# Reshaping a minibinder against geranylgeranylglyceryl phosphate synthase

Our story began with a leucine. It sat on a helix of the target, geranylgeranylglyceryl phosphate synthase, and side chains from distant parts of a 63-residue minibinder gathered around it. Every structure and outcome here came from a computer model, and none was tested at the bench.

The target sequence: MAGKVWKYITEKLETDGACHFSLLDPDPLSTRIENIVEIAHLAEKAGSDAIMIGGSTIFGVIDDACEKICDAVDIPTILFPGNITGVTENADAMFFMTLLNSTNPYYIIGAQALAAPKIKLMGLETIPMAYLIVAPGKTAAWVGDAKPFPRDKPKLPAMYAIAAELLGMKLVYLEAGSGAEGGGVPLEMIETVSKYIDIPVITGGGFNDEKSVVAAIEAGASIVVQGTYLEKHVQGDQGAELAKIIKGLKKAGAKRV

The starting binder: PSEEEKKARRDLLTDEERQAVIAAEREFLAAAPAIFSDPKGELSEEQRQGIASFKNWLDNYRY

Backbone model:
């Protein structure tokens, strides 16, 4: 049975043609939870379709942070865990992701096996997701022991995406890494990957303006994720530029509906 | 999600199924260091913290 959050996402994609997800990292060493809660509210107001919550390694903090974020918005909250300790009941769903281009089986399936019984006991909705790291990959590649895909070889991640689809995964995440120079995953790569599969392409890392977000959608992405942009900018203009970005994304998405 | 929704999600398992999963997880967590260690028998810090976190969560899990 398809879960409630996945059904919401598929219906939004059918209606709007594209989605915007806002990635928050409630790291108390980086910012106060009140700032994260305000950013979540502003992202929803700007038209973001869901909140993604990056995992924290600090036990107990993730539960409280997720509860406060969830209380601030009506759109779904979806865990996007950086490690297996980022699992809590205080979210609507979890991206149950596997880093397919890792060289370490722990990041392909081992960590998932460790976390799976807890998730099953919680009854938390999981959304199976292939996580593919494209050069430079940055911290994500280092943490996950990834062999990042070369930016000029779009067929390589496309073959992995086909495998993910055949394995029954619901979507494919193309990750360039936070702060990636060059403005995200190459457009040709997004185009090639999306051409070979029928499941949605979601992409993040390095998207900082309307032009880059719209270009990703036009190239074939269904979902664009922004995180660092929100942390740095959304409070300063009360989400005004984010609203413009999302409106442009939705306009681009509408052309495919 | 509400407390009612979280409870409804946990109740997707019967009591018997829940106890079976709990027992299996305890056994798996005890074996996890050997399963996931590198060739030198070492775990990464992330692996150690994760295993400890799940043991602690399971010890405090109430149903």
């Amino acid at each position: 049975m398809a879960g409630k959050v996945w059904k919401y996402i598929t219906e939004k994609l059918e209606t709007d043609g594209a989605c915007h997800f806002s990635l928050l990292d409630p790291d108390p060493l980086s910012t106060r939870i009140e700032n994260i809660v305000e950013i979540a509210h502003l992202a929803e107001k700007a038209g973001s379709d869901a909140i993604m919550i990056g995992g924290s390694t600090i036990f107990g903090v993730i539960d409280d942070a997720c509860e406060k974020i969830c209380d601030a918005v009506d759109i779904p909250t979806i865990l996007f865990p950086g490690n297996i300790t980022g699992v809590t009941e205080n979210a609507d769903a979890m991206f149950f992701m596997t880093l397919l281009n890792s060289t370490n089986p722990y990041y392909i399936i081992g960590a998932q096996a460790l976390a799976a019984p807890k998730i099953k006991l919680m009854g938390l909705e999981t959304i199976p997701m292939a996580y593919l790291i494209v050069a430079p990959g940055k911290t994500a590649a280092w943490v996950g022991d990834a062999k990042p895909f070369p930016r000029d070889k779009p067929k390589l991640p496309a073959m992995y995406a086909i495998a993910a689809e055949l394995l029954g995964m619901k979507l494919v995440y193309l990750e360039a890494g936070s702060g990636a120079e060059g403005g995200g995953v190459p457009l040709e790569m997004i185009e090639t990957v999306s051409k070979y599969i029928d499941i949605p392409v979601i992409t993040g890392g390095g998207f900082n303006d309307e032009k880059s977000v719209v270009a990703a959608i036009e190239a074939g992405a269904s979902i664009v994720v922004q995180g660092t942009y929100l942390e740095k900018h959304v409070q300063g203009d009360q989400g005004a530029e984010l609203a413009k970005i999302i409106k442009g994304l939705k306009k681009a998405g509408a052309k495919r509906v | 999600p509400s407390e009612e929704e979280k409870k409804a999600r946990r109740d997707l398992l019967t009591d018997e199924e829940r106890q079976a999963v709990i027992a299996a997880e305890r056994e798996f967590l005890a074996a996890a260091p050997a399963i996931f260690s590198d060739p030198k028998g070492e775990l990464s810090e992330e692996q150690r913290q994760g295993i400890a976190s799940f043991k602690n969560w399971l010890d405090n899990y109430r149903y």

That leucine was the target's L121. The binder's second and third helices lay against the helical stretch leading up to it, from Y106 past L114, P117 and K118. The binder's first helix met a more polar surface, the target loop containing E89, N90 and A91. From there we went step by step, each mutation being made on the best binder so far, which we called the working design.

## Step 1: R9A

R9A, in the binder's first helix, brought a large predicted loss. The arginine had hydrogen-bonded to the target backbone at E89 and A91 and rested against G123. Alanine had neither the reach nor the side-chain donors for that, which probably explained why the binder could no longer be placed reliably.

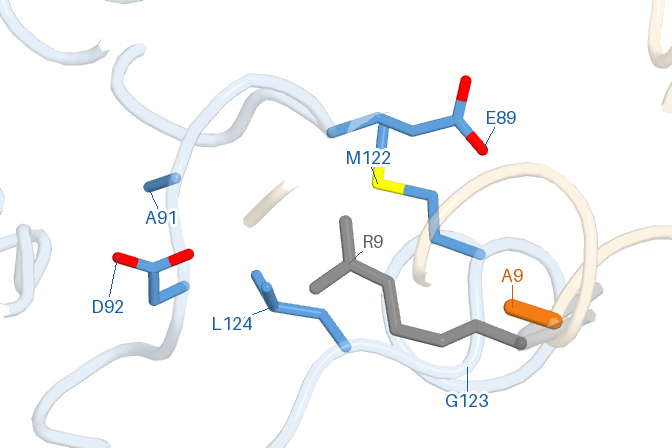
R9A laid onto the earlier pose, with the old side chain gray, the new one orange, and target residues including E89, A91 and G123 blue. Here and below, any dashes link polar atoms that lie close in one sampled model; the text goes by what most predictions agree on, which may be fewer bonds.

## Step 2: R18M

R18M, in the second helix, came out far behind in the prediction. The arginine had leaned on the target's L121. Methionine might have seemed a natural partner for leucine, yet the model found no convincing arrangement for the complex, and that old contact alone did not explain why.

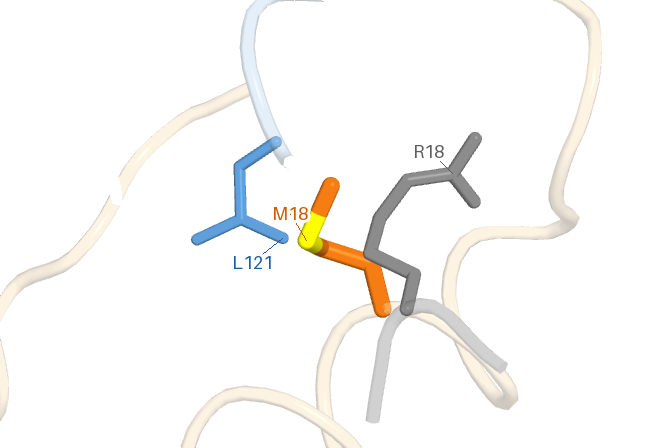
R18M laid onto the earlier pose, beside the target's L121.

## Step 3: L29A and Q49Y

With L29A in the second helix and Q49Y in the third, the design was predicted to bind worse. The original residues had only grazed the target, at L114 and T85 respectively, and the variant's placement was uncertain. Lost leucine bulk or an awkward tyrosine ring could have been responsible.

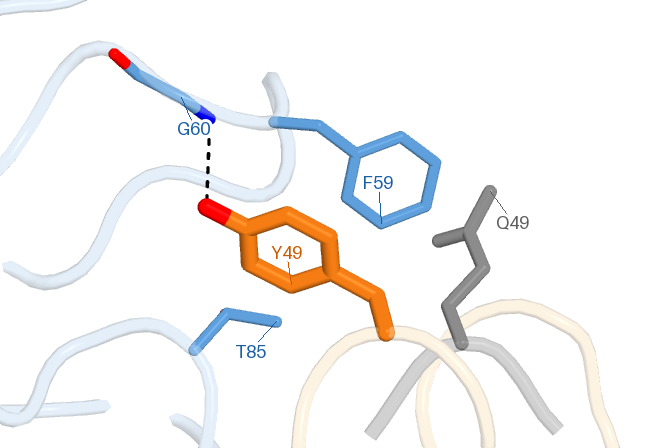
Q49Y near the target's F59, G60 and T85.

## Step 4: R10F and S53E

R10F in the first helix, together with S53E in the third, was inferior by the score. R10 had formed a salt bridge with the target's E89 and touched M122, while S53 had brushed the target's F59 and T85. No dependable complex emerged. Removing a positive charge beside a glutamate was a plausible cause, though S53E could have contributed.

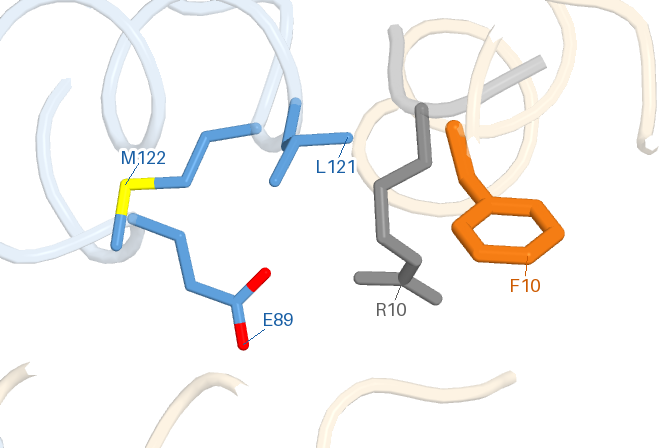
R10F with the target's E89, L121 and M122.

## Step 5: L13K and V21H

Next came L13K, in the loop after the first helix, and V21H, in the second helix, for a predicted loss. Both old side chains had nestled against the target's K120 and L121, with the valine also reaching P117. The variant's position was unresolved, perhaps because charged or polar groups suited this largely hydrocarbon surface poorly. The starting binder remained our working design.

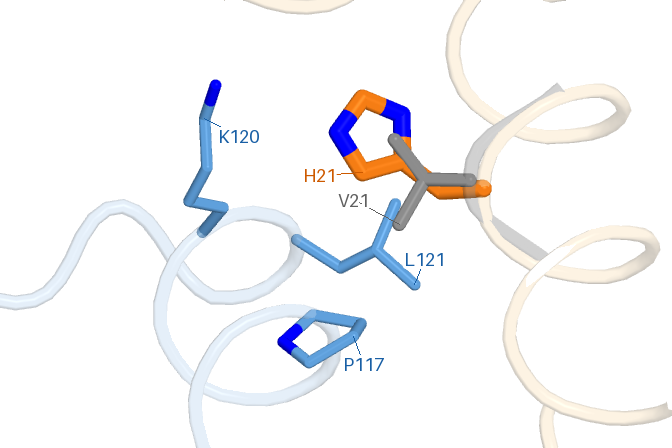
V21H with the target's P117, K120 and L121.

## Step 6: I22L

I22L, in the second helix, came out ahead in the prediction. Both side chains lay against the target's L121, so moving the branch point may have improved the fit, or leucine may simply have suited the helix better.

Elsewhere, the binder's E46 settled against the target's Y107. The binder's W57 lost contact with the target's M122, and its Y61 gave up both packing and a backbone hydrogen bond at L121. We carried L22 forward in the working design.

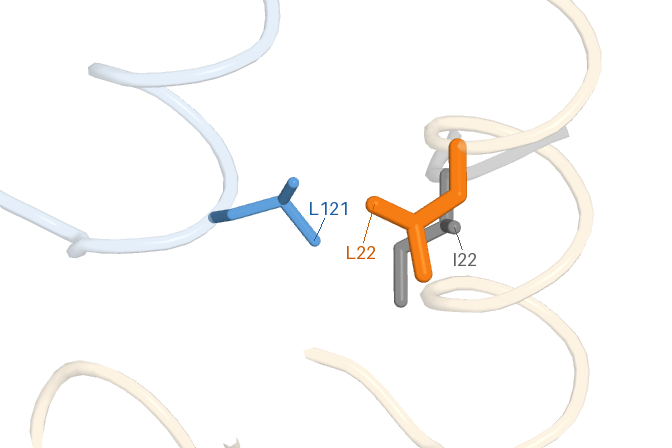
I22L beside the target's L121.

## Step 7: K6L and E25K

K6L in the first helix and E25K in the second were predicted to destabilize the complex severely. K6 had lain along the target's E89 and hydrogen-bonded to N90, while E25 had met the target's P117. With no trustworthy structure to inspect, we had two suspects: leucine could not make that hydrogen bond, and the new lysine might have been repelled by the target's K118 and K120.

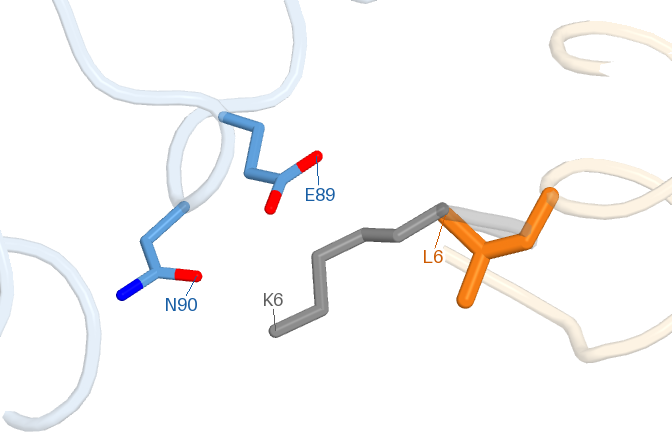
K6L with the target's E89 and N90.

## Step 8: K6N

K6N, alone at that same first-helix position, came out behind in the prediction. Asparagine still touched the target's E89, but the hydrogen bond to N90 disappeared. Polarity was apparently not enough, and the position seemed to benefit from lysine's length, its charge, or both.

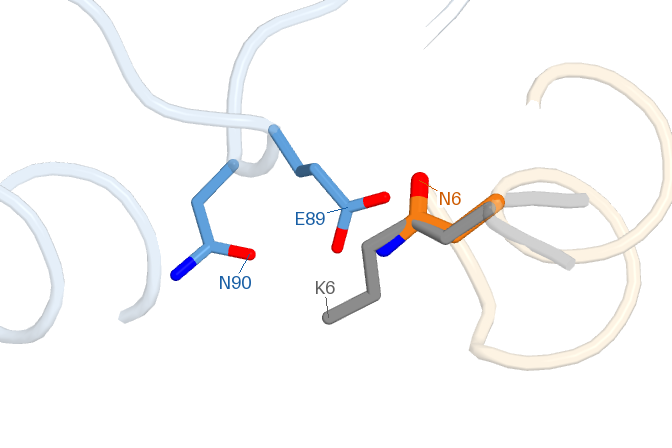
K6N with the target's E89 and N90.

## Step 9: F36E and I51A

F36E in the second helix and I51A in the third produced a large predicted loss. The phenylalanine had covered the target's Y106, G110 and L114, whereas the isoleucine had only skimmed L114. The model could not dock the variant with any certainty. A carboxylate was probably costly to bury on that nonpolar patch, although shrinking I51 might also have loosened the binder's fold.

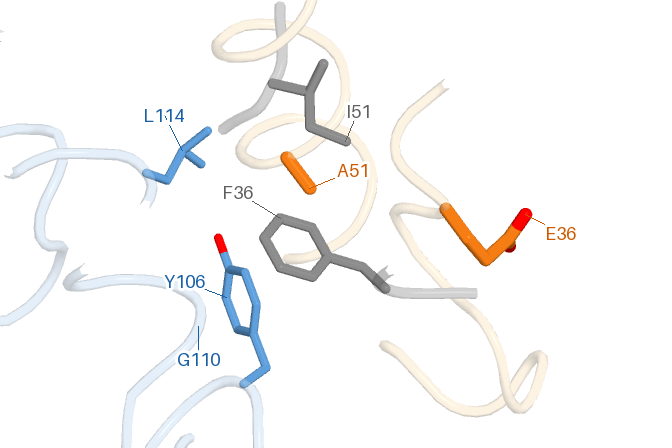
F36E and I51A laid onto the earlier pose, with the target's Y106, G110 and L114.

## Step 10: L13E and F36I

The variant with L13E in the loop and F36I in the second helix was predicted to bind far worse. Again there was no reliable placement. Glutamate put a charge where leucine had met the target's K120 and L121, and isoleucine lacked the broad ring that had spanned its Y106, G110 and L114. Either could have mattered, since neither position was ever mutated alone.

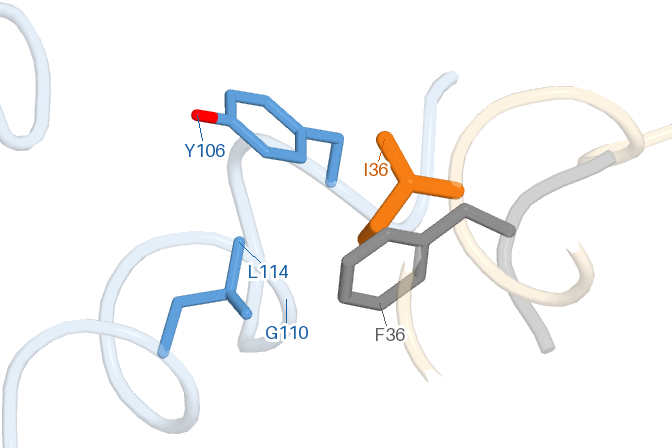
F36I with the target's Y106, G110 and L114.

## Step 11: G50A and F54M

G50A and F54M, a turn apart in the third helix, gave a predicted gain. Alanine kept glycine's light contact with the target's T85 and L114 and also brushed Y106. Methionine retained phenylalanine's contacts with the target's T85, L114 and K118, but let go of I84 and A115. Farther off, the binder's R9 reached the target's L124.

Alanine may have steadied the helix, and flexible methionine may have fitted more comfortably than a rigid ring. We could not divide the credit, and both joined the working design.

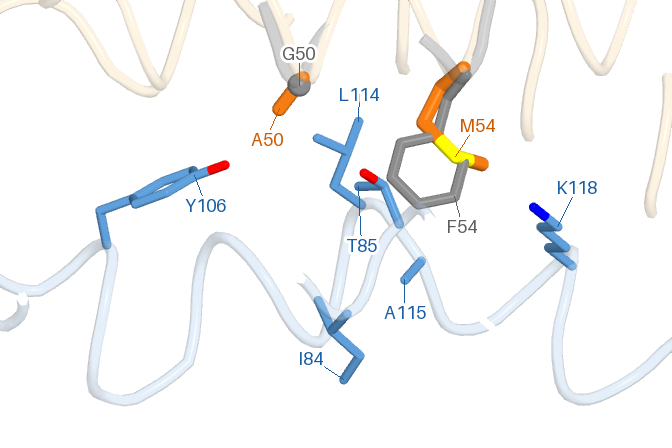
G50A and F54M among the target's I84, T85, Y106, L114, A115 and K118.

## Step 12: E25F and L29I

E25F and L29I, both in the second helix, were predicted to stabilize the complex. Where glutamate had met the target's P117, phenylalanine covered both P117 and K118, while position 29 lost its faint contact with the target's L114. The binder's R10 and W57 both regained the target's M122, as R9 left L124 and R18 eased away from L121.

An aromatic ring against proline and the carbon stem of lysine made chemical sense, though L29I could have helped within the binder. Both mutations were carried forward.

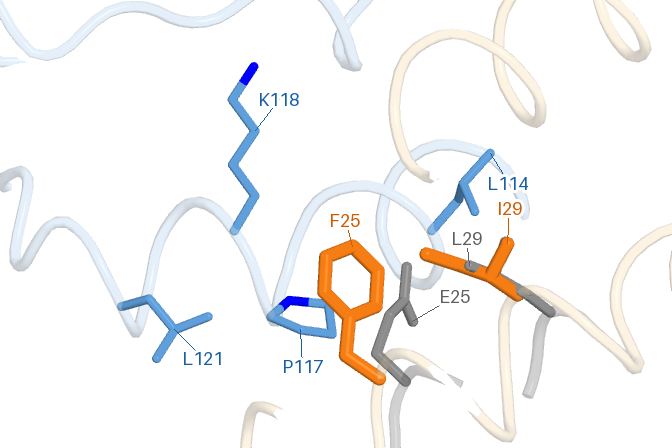
E25F and L29I with the target's L114, P117, K118 and L121.

## Step 13: R9M and R18L

R9M in the first helix, paired with R18L in the second, was far inferior by the score. Methionine still touched the target's G123 but lost the backbone hydrogen bonds to E89 and A91. The binder's P1 shifted its contacts, and its K6 lost the hydrogen bond to the target's N90. Leucine at 18 actually sat more firmly against the target's L121. Taken with R9A, this suggested that position 9 needed arginine's polar tip, although R18L could not be cleared of blame.

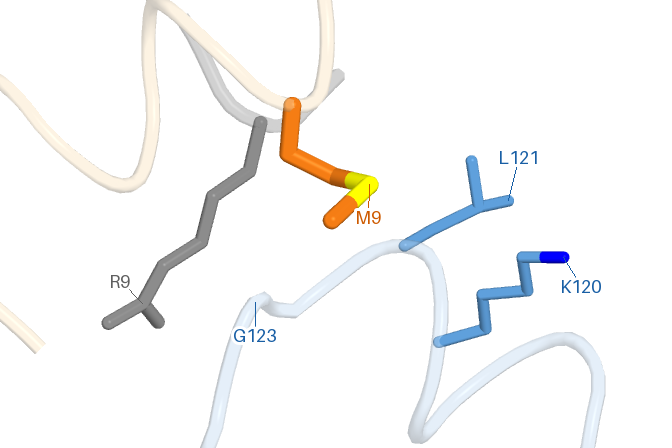
R9M, with the old binder laid onto the new pose, near the target's K120, L121 and G123.

## Step 14: A23E and A30E

A23E and A30E, in the second helix, left the prediction essentially unchanged. Neither position made lasting contact with the target before or after, so the new charges presumably faced solvent. The working design kept its alanines.

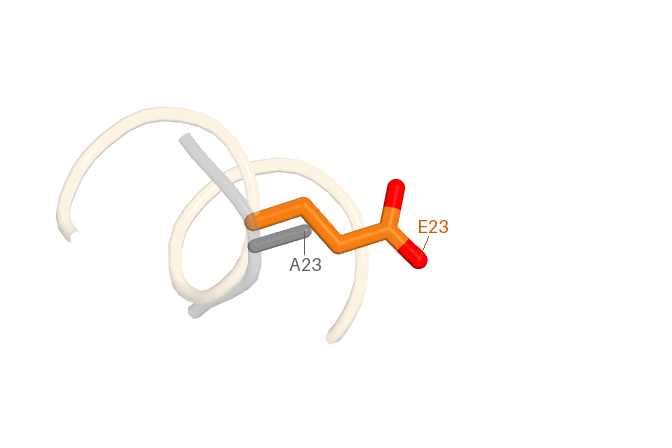
A23E, with no target residue close enough to be drawn.

## Step 15: S44T and N56D

S44T, in the loop before the third helix, and N56D, within that helix, came out about level in the prediction. Old and new side chains alike had no persistent partner on the target, which probably accounted for the indifference. Neither mutation was kept.

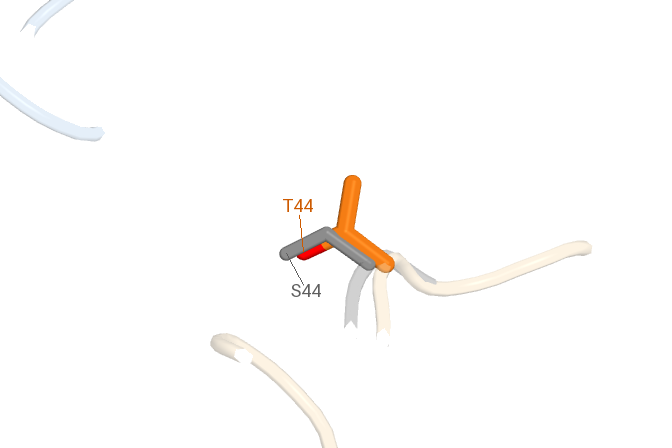
S44T, with no target residue near enough to appear.

## Step 16: K6I and W57A

K6I in the first helix and W57A in the third came out far behind in the prediction. Isoleucine stayed against the target's E89 but offered no hydrogen bond to N90. Tryptophan had stretched across the target's K118, L121 and M122, whereas alanine reached only K118. The binder's R10 and F25 also lost hold of the target's M122 and K118, respectively.

Renewed contacts from the binder's R9, R18 and Y61 did not compensate. Both the missing hydrogen bond and the uncovered hydrophobic surface were likely contributors.

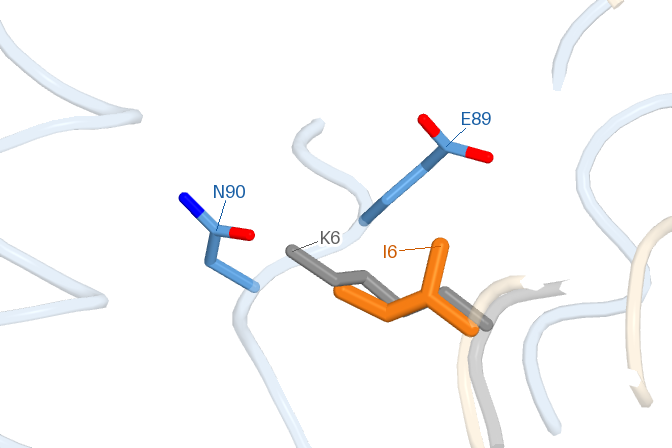
K6I with the target's E89 and N90.

## What the target asked of a binder

The best design overall was the one from step 12, carrying I22L, E25F, L29I, G50A and F54M. It was predicted to bind far better than the starting binder, and its interface was modelled with confidence.

The final binder: PSEEEKKARRDLLTDEERQAVLAAFREFIAAAPAIFSDPKGELSEEQRQAIASMKNWLDNYRY

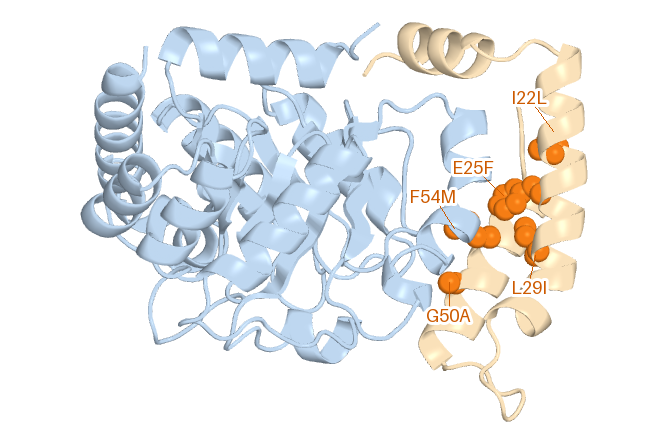
The whole final complex, with the target pale blue, the binder pale orange, and side chains that differ from the start as orange spheres.

So what did the predictions favor? At the target's E89 to A91 loop, they favored long, positively charged binder side chains: R9 for backbone hydrogen bonds, K6 for a hydrogen bond to N90, and R10 for a salt bridge with E89. The evidence was cleanest for R9 and K6, each of which was mutated alone.

Along the target's helical surface, they favored nonpolar cover. The binder's L13, V21, L22 and W57 surrounded the target's L121, and F25 lay over the target's P117 and K118. The binder's F28, F36 and M54 gathered around the target's L114, with a small A50 beside the target's T85. At the edge, the binder's polar E46 and Q47 met the target's Y107 and Y106. Much of this picture rested on paired mutations, and F28, E46 and Q47 were never varied.

The predictions argued against removing the first helix's hydrogen bonds, putting charges into the nonpolar patches, or shrinking the aromatics at binder positions 36 and 57. Nor was extra hydrophobicity always welcome, since both variants that replaced the binder's R18 fell far behind. The favored binder brought long, basic side chains to the target's loop and well-fitted hydrophobic ones to its helical face.